# An antibody Fv at the surface of acyl carrier protein

The target was acyl carrier protein from Gammaproteobacteria: MERQQIFNEIKSAMVTLFEVPESAITHEARLFEDLELDSIDAIDLIVHVQKVIKKKVNPEDFKSVRTIGDIEEVIYRLVNNK

The starting Fv, numbered sequentially along each chain: VH: QVQLTESGPGLVAPSQSLSITCTVSGFSLTDNHIHWVRQPPGKGLEWLVVIASDGSAIYNSALKSRLSISKDNSKSQVFLKMNSLQTDDTAMYYCARLDKDEYWGQGTTLTVSS VL: DIELTQSPATLSVTPGDSVSLSCRASQSVGKYLHWYQQKSHESPRLLIKYASTLESGIPSRFSGSGSGTDFTLSINSVETEDFGMYFCQQRGSLELTFGGGTKLEIK

This is the structural model for those sequences.
């Protein structure tokens, strides 16, 4: 998957799961401070991402994630085996 | 009606392993995350682990080497295992659903003593 | 992990007094700080979520304030049923943590 495709899937998930305005979703948007998600919401997002990429992810890989761009990078590496 | 109920062995010797079960009703484990929290006698609360709806888990880093969690969605049961028990693992053990509406079990006491 | 330090450890008060309980985080948790009450032999009970939002069914004498690292739970005119333990909990990281607790006891 390409980075833009991954970003678009994350954006779609944010709107669907959390009703976040699409305009608020940028690479620099911070999950907790800007998007008003807590750690429980972050778990829901990670679980949803697994369904989209059809690959089991380890939530431990997301412990250092702070922004949408951070999520995209983790997913990009997992999907492209990097 | 949402309910969570913990069950466990009560008394265990040091160095042994613990297995505690959380049985849930009124909701599906495929749609919800379950947390484990413990409380030593007269002390505060310590978060242990969450098992997500998909079966993946996030562990308290200090305890990760001794903890494992699993579930059986069809039986509505979550299983917590802890190895290499010490006396300071003596505590009340709770399972909980900590999303928008919070539900806690009544807890089950574990005593680690020779 | 994020450490939460509660103070004081114990408050001894007479019913009718107003009190404030402190919780300090070792790093910012934004607004993601919850307050729980726990009475003897009971499970924790959520009082305040997201620093200042009162949980449904909780009396309005309870209120919460703060953000970032410094948080306060206030109880206006303590009632006899309010005695017990109070814990803060953060949800600003994937590993949840609780404070050590404040015991509210009758003087």
């Amino acid at each position: 998957m390409e980075r833009q495709q991954i970003f678009n899937e994350i954006k779609s998930a944010m709107v669907t799961l959390f009703e976040v305005p699409e305009s608020a979703i940028t690479h620099e948007a911070r999950l907790f401070e800007d998007l008003e998600l807590d750690s429980i919401d972050a778990i829901d997002l990670i679980v949803h991402v697994q369904k989209v990429i059809k690959k089991k992810v380890n939530p431990e890989d997301f412990k250092s994630v702070r922004t949408i761009g951070d999520i995209e990078e983790v997913i990009y590496r997992l999907v492209n085996n990097k | 009606q949402v309910q969570l109920t913990e069950s466990g062995p009560g008394l265990v010797a040091p160095s042994q392993s613990l297995s505690i079960t959380c049985t849930v009703s009124g909701f599906s484990l495929t749609d919800n995350h379950i947390h484990w929290v413990r409380q030593p006698p007269g002390k505060g609360l310590e978060w242990l682990v969450v098992i997500a709806s998909d079966g993946s888990a996030i562990y308290n880093s200090a305890l990760k080497s001794r903890l494992s969690i699993s579930k059986d969605n069809s039986k509505s049961q979550v299983f917590l295992k802890m190895n290499s028990l010490q006396t300071d693992d003596t505590a009340m053990y709770y399972c909980a659903r900590l999303d928008k509406d919070e539900y806690w079990g009544q807890g089950t006491t574990l005593t680690v003593s020779s | 992990d994020i450490e939460l330090t509660q103070s004081p450890a114990t408050l001894s008060v007479t019913p009718g007094d107003s009190v404030s309980l402190s919780c300090r985080a070792s790093q910012s948790v934004g607004k993601y700080l919850h307050w729980y009450q726990q009475k003897s032999h009971e499970s924790p009970r959520l009082l305040i979520k997201y620093a200042s939002t009162l949980e449904s069914g909780i009396p309005s004498r309870f209120s919460g304030s703060g953000s970032g690292t410094d948080f306060t739970l206030s109880i206006n005119s303590v009632e006899t049923e309010d005695f017990g333990m109070y814990f803060c909990q953060q949800r600003g990281s994937l590993e949840l943590t609780f404070g050590g607790g404040t015991k509210l006891e009758i003087k």

All structures and effects on binding here were computed from a predicted interface, and none was measured.

## CDR-L3 and CDR-H2 along the helices

Round 1 tried VL Leu94Asp, and the predicted verdict on binding was much worse than for the starting design, which served as the template. In CDR-L3, the leucine had rested against the target's Ser39, Phe62 and Lys63. The variant could not be placed reliably, so its contacts were unknown, but a carboxylate was probably a poor replacement for a hydrocarbon beside an aromatic ring.

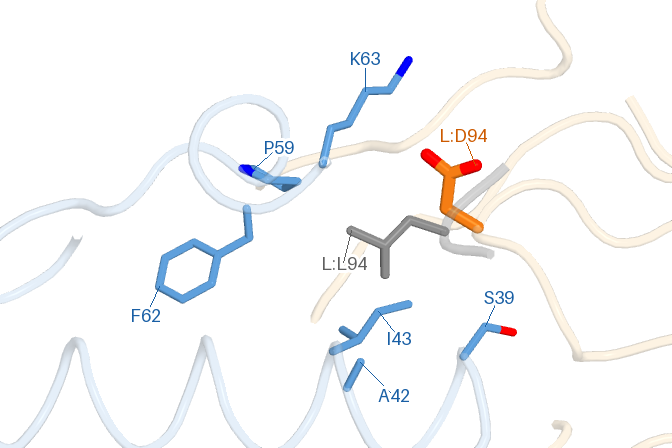
VL Leu94Asp with target Ser39, Phe62 and Lys63; in the close-ups, old side chains are gray, new ones orange and target residues blue. Dashes in these pictures mark polar contacts in a single prediction; the text goes by what most predictions agree on, which may be fewer bonds.

For VH Ile58Val in round 2, the predicted outcome was essentially no change in affinity. This CDR-H2 isoleucine had touched the target's Ile43 and Pro59, while the shorter valine reached only Pro59. The lost contact apparently mattered little here, and the template kept isoleucine.

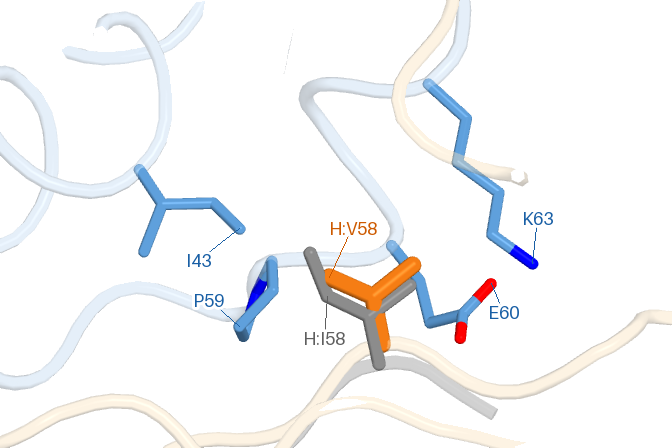
VH Ile58Val with target Ile43 and Pro59.

Round 3 combined VH Tyr59Pro with VL Arg91Leu, Glu95Arg and Leu96Gly, which greatly weakened predicted binding. No dependable complex emerged. VH Tyr59 had made backbone hydrogen bonds to the target's Glu60 and Lys63, VL Arg91 a backbone bond to target Ser39, and VL Glu95 a salt bridge to target Lys63, while VL Leu96 had only grazed target Ser39. Proline lacks a backbone NH, and arginine at VL 95 reversed a paired charge. Either could have hurt, but neither was tested alone.

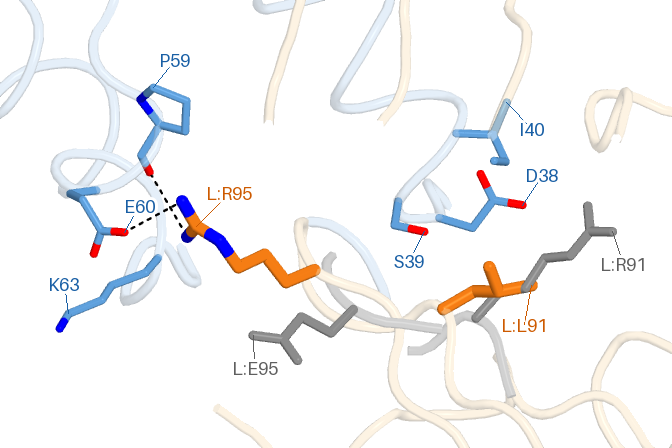
VL Arg91Leu and Glu95Arg with target Asp38, Ser39, Glu60 and Lys63.

With VL Arg91Asn in round 4, the Fv was expected to bind worse. Asparagine kept the backbone link to the target's Ser39 and added hydrogen bonds to that residue and Asp38. However, VL Tyr50 stopped lying against target Asp38, and VL Ser93 lost its bond to target Ser39. Those losses, or the removal of a positive charge near an acidic surface, may have outweighed the gains. Arginine stayed.

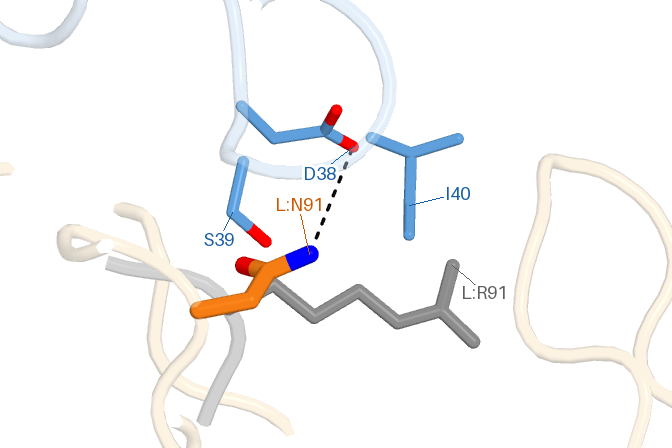
VL Arg91Asn with target Asp38, Ser39 and Ile40.

## The Phe32 loop and the Ile43 surface

According to the prediction in round 5, the VL Gly30Ile variant bound better than the template. Glycine at this CDR-L1 position had made no consistent contact. Isoleucine lay against the target's loop residues Phe32 and Glu33, and VL Arg91 gained a further backbone hydrogen bond to target Ser39. Covering the phenyl ring with a nonpolar side chain was the likely benefit, and this variant became the template.

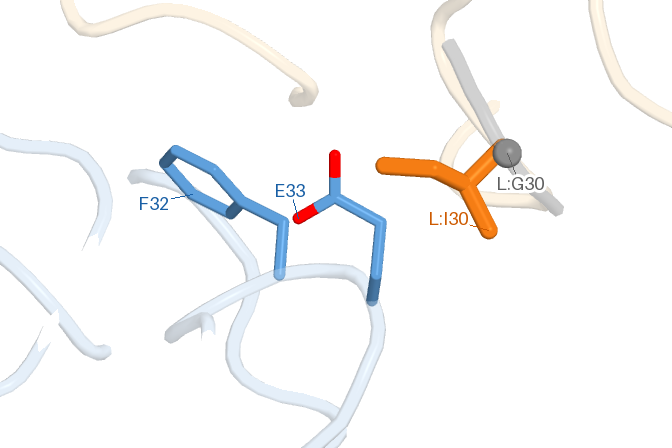
VL Gly30Ile with target Phe32 and Glu33.

In round 6, the computed outcome for VH Ser56Thr and Ile58Leu with VL Gly92Arg and Leu94Ile was a gain over the template. VH Thr56 traded contact with the target's Pro59 for a hydrogen bond to Gln50, and VH Leu58 kept target Pro59 but not Ile43. VL Arg92 leaned on target Phe32, which glycine had only brushed, although it also approached the like-charged Arg66. VL Ile94 shifted from the target's Ser39, Phe62 and Lys63 to Ala42. No substitution could be credited individually, and all four were carried forward.

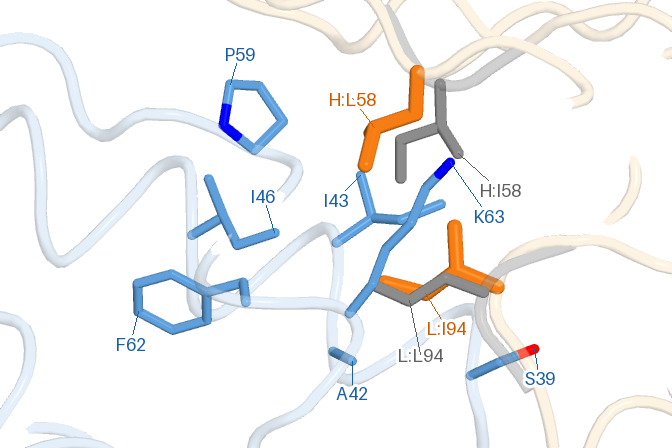
VL Leu94Ile and VH Ile58Leu with target Ala42, Ile43, Pro59 and Phe62.

Round 7 tried VH Leu98Asn, and the verdict was that predicted binding held steady. Both side chains at this CDR-H3 position only skimmed the target's Ile40, which probably explained why polarity made so little difference. The template retained leucine.

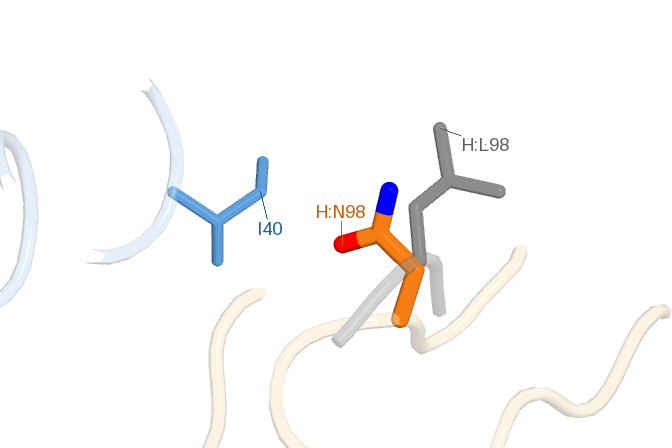
VH Leu98Asn with target Ile40.

For VH Ala52Val in round 8, the predicted outcome was a gain of affinity. Alanine in CDR-H2 had hardly reached the target's Ile43 and Val47, whereas valine sat firmly against Ile43. Its neighbors adjusted as well. VH Thr56 exchanged its bond to target Gln50 for contact with Pro59 and Phe62, VH Asp54 left target Val47 and gained a backbone hydrogen bond to Lys56, and VH Val50 lost target Ile43. A slightly larger nonpolar group seemed to fit this helical surface better, and valine entered the template.

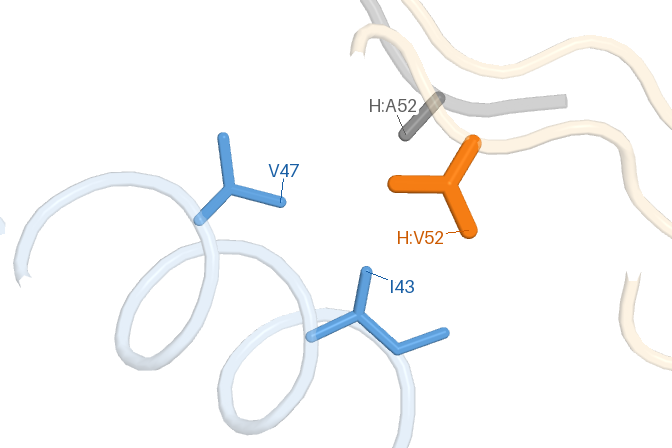
VH Ala52Val with target Ile43 and Val47.

Round 9 brought together VH Val52Phe and Thr56Gly with VL Arg91Thr and Arg92Tyr, which weakened predicted binding. VH Phe52 spread across the target's Ile43, Val47 and Pro59, but VH Gly56 gave up Pro59 and Phe62, and VH Leu58 lost the contacts it had by then formed with Ile43 and Phe62. VL Thr91 added a hydrogen bond to target Asp38. VL Tyr92 stayed on target Phe32 but lacked the salt bridge to Glu33 that arginine made in this template. The cause could not be isolated, and the set was dropped.

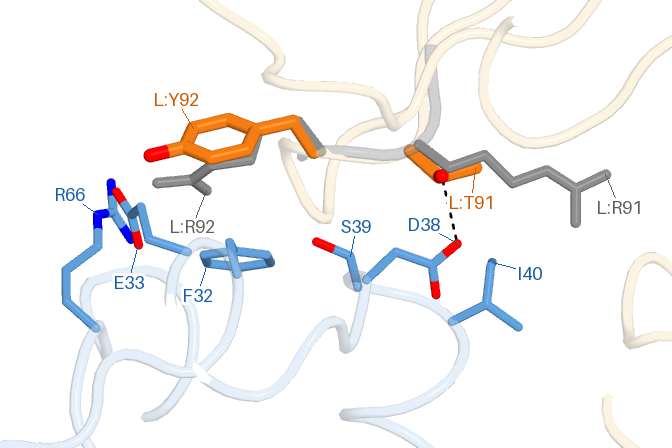
VL Arg91Thr and Arg92Tyr with target Phe32, Glu33, Asp38 and Ser39.

With VH Thr56Gly, Leu58Phe and Leu98Phe plus VL Arg91Phe in round 10, the Fv was expected to bind much worse. VH Gly56 again made no lasting contact, and VH Phe58 touched only the target's Pro59, where leucine had also reached Ile43 and Phe62. VH Phe98 remained marginal, and VL Phe91 lost target Ile40. Thinner coverage of the nonpolar surface was a plausible shared cause, and none of the four was kept.

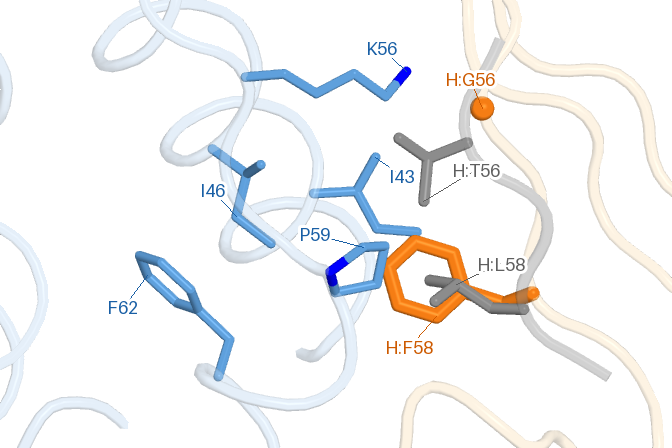
VH Leu58Phe and Thr56Gly with target Ile43, Pro59 and Phe62.

## Side chains facing Gln50 and Asp44

According to the prediction in round 11, the VH Asp54Glu variant bound about as well as the template. Aspartate in CDR-H2 had a hydrogen bond to the target's Gln50 and a backbone bond to Lys56. Glutamate preserved the former, replaced the latter with a salt bridge and touched target Val47. Either acid seemed to serve, and aspartate remained.

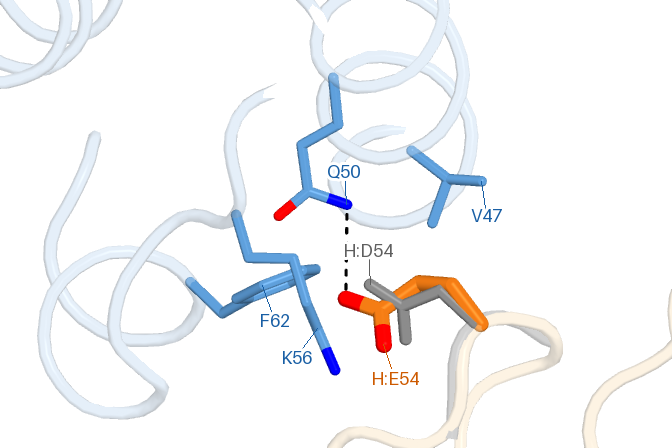
VH Asp54Glu with target Val47, Gln50 and Lys56.

In round 12, the computed outcome for VH Asp54Leu, relative to the template, was a large loss. Leucine rested against the target's Val47 and Gln50, but the bonds to Gln50 and Lys56 disappeared. Since glutamate had been tolerated, the carboxylate and its polar partners probably mattered more than side-chain length.

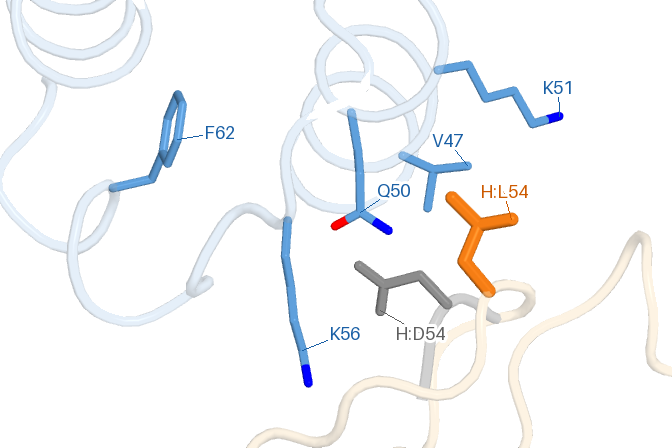
VH Asp54Leu with target Val47, Gln50 and Lys56.

Round 13 tested VH His33Asp, and the predicted verdict was worse binding. This CDR-H1 histidine had lain against the target's Ile43 and hydrogen-bonded to Asp44. Aspartate did neither and put a negative charge beside target Asp44, so repulsion likely added to the cost. Several polar links elsewhere also vanished, despite new contacts with the target's Ile40 and Val47. Histidine stayed.

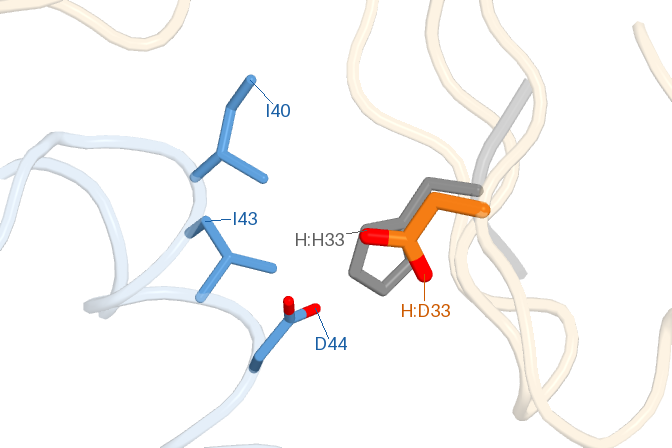
VH His33Asp with target Ile40, Ile43 and Asp44.

For VH Asp54Tyr in round 14, the predicted outcome was a large loss of affinity. Tyrosine contacted the target's Val47, Gln50 and Val57 and hydrogen-bonded to the Val57 backbone, but lost aspartate's bonds to Gln50 and Lys56. VH Thr56 and Leu58 also came away from target Phe62. As with leucine, extra surface contact apparently could not replace the acid, which was retained.

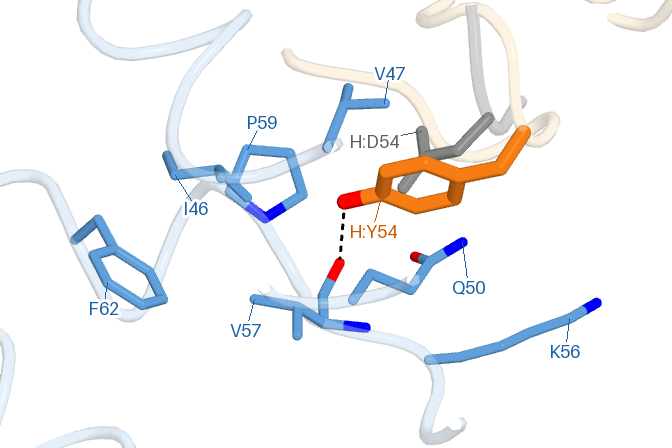
VH Asp54Tyr with target Val47, Gln50, Lys56 and Val57.

## The acidic loop and the Lys63 edge

In round 15, VL Tyr32Asp sharply weakened predicted binding. The CDR-L1 tyrosine had nestled among the target's Phe32, Glu36, Leu37 and Asp38, hydrogen-bonding to the backbone of Phe32 and Leu37. Aspartate touched only target Asp38, and the neighboring salt bridge from VL Lys31 to target Glu36 broke. A short acid probably had neither the reach nor the charge for this loop, so tyrosine stayed.

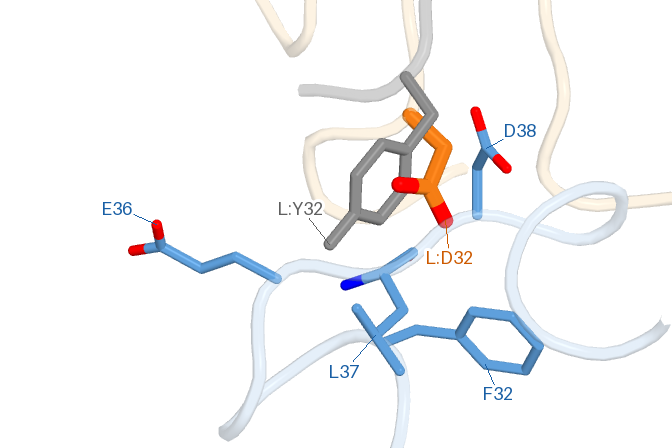
VL Tyr32Asp with target Phe32, Glu36, Leu37 and Asp38.

With VH Tyr59Arg and VL Tyr50Ser, Arg91Tyr and Arg92Leu in round 16, the Fv was expected to bind far worse. VH Arg59 preserved the backbone bond to the target's Lys63. In CDR-L2, VL Ser50 lost tyrosine's hydrogen bond and close fit to target Asp38. VL Tyr91 lost target Ile40 and one backbone link to Ser39, while VL Leu92 kept target Phe32 without the Glu33 salt bridge. The combined losses around the acidic loop may have been responsible, and the template was unchanged.

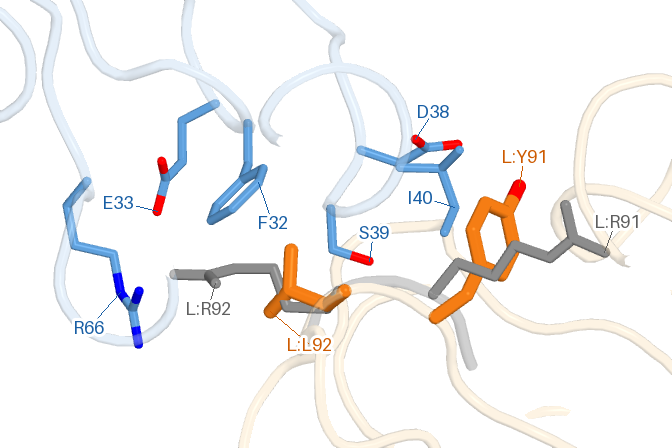
VL Arg91Tyr and Arg92Leu with target Phe32, Glu33, Ser39 and Ile40.

According to the prediction in round 17, the variant with VH Leu58Ile and VL Arg92Leu, Ser93Gln and Ile94Leu bound worse than the template. VH Ile58 kept the target's Phe62 but traded Ile43 and Pro59 for Lys63. VL Leu94 touched only target Ile43, whereas isoleucine in this template also reached Phe62 and Lys63. VL Leu92 again lacked the salt bridge, and VL Gln93 bonded to target Arg66 instead of Ser39. Their separate effects remained unresolved, and none was adopted.

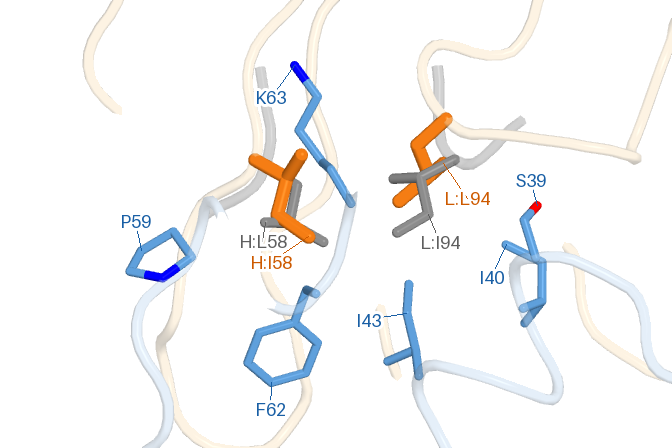
VH Leu58Ile and VL Ile94Leu with target Ile43, Pro59, Phe62 and Lys63.

In round 18, the computed outcome for VH Thr56Tyr with VL Arg91Ile, Ser93Thr and Glu95Tyr was a large loss against the template. VL Ile91 and Thr93 reproduced their predecessors' contacts, although a positive charge was gone. VL Tyr95 replaced the salt bridge to the target's Lys63 with a hydrogen bond to Glu60. VH Tyr56 left target Phe62 for Lys56 and Asn58 while keeping Pro59, and VH Leu58 lost target Ile43 and Phe62. Any of these changes could have contributed, and the set was discarded.

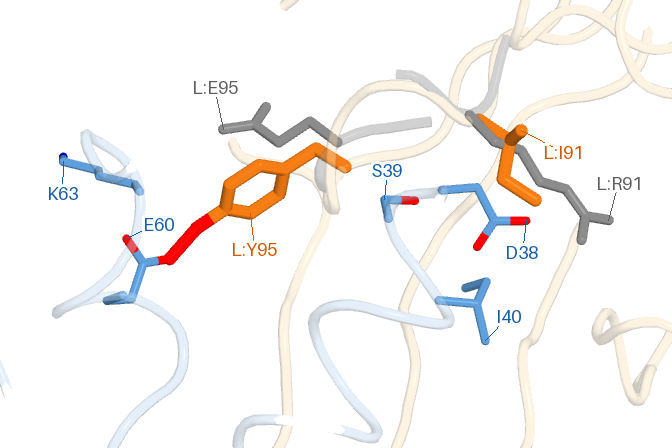
VL Arg91Ile and Glu95Tyr with target Asp38, Ser39, Glu60 and Lys63.

## The whole interface

The best design was the template from round 8, carrying VH Ala52Val, Ser56Thr and Ile58Leu with VL Gly30Ile, Gly92Arg and Leu94Ile. It was predicted to bind far better than the start, with a confidently modelled interface.

Its sequence was: VH: QVQLTESGPGLVAPSQSLSITCTVSGFSLTDNHIHWVRQPPGKGLEWLVVIVSDGTALYNSALKSRLSISKDNSKSQVFLKMNSLQTDDTAMYYCARLDKDEYWGQGTTLTVSS VL: DIELTQSPATLSVTPGDSVSLSCRASQSVIKYLHWYQQKSHESPRLLIKYASTLESGIPSRFSGSGSGTDFTLSINSVETEDFGMYFCQQRRSIELTFGGGTKLEIK

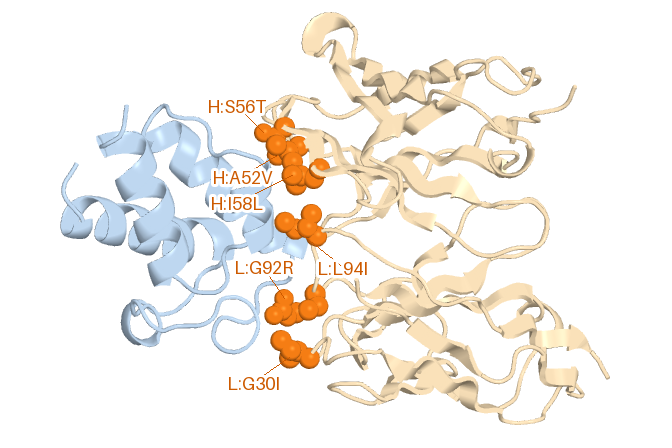
The final complex, with the target pale blue, the binder pale orange and side chains that differ from the start as orange spheres.

On the target's Ile43, Pro59 and Phe62, the predictions favored modest side chains offering nonpolar contact: VH Val52, Thr56 and Leu58, and VL Ile94. Only the valine's benefit was isolated. Beside that patch, they favored an acid at VH 54 for target Gln50 and Lys56, and VH His33 for target Asp44. VL Glu95 paired with target Lys63, though it was never changed alone.

At the target's acidic loop, the predictions favored nonpolar VL Ile30 against Phe32, and VL Tyr32 reaching the loop backbone. The favored design also paired VL Lys31 with target Glu36, VL Arg92 with target Glu33 and VL Tyr50 with target Asp38, while the backbone of CDR-L3 held target Ser39.

The predictions argued against aspartate at VH 33, VL 32 or VL 94, and against leucine or tyrosine at VH 54. Every variant that replaced VL Arg91 also fared worse, although only asparagine was tested alone. Added contacts were generally disfavored when they came at the expense of established polar pairs.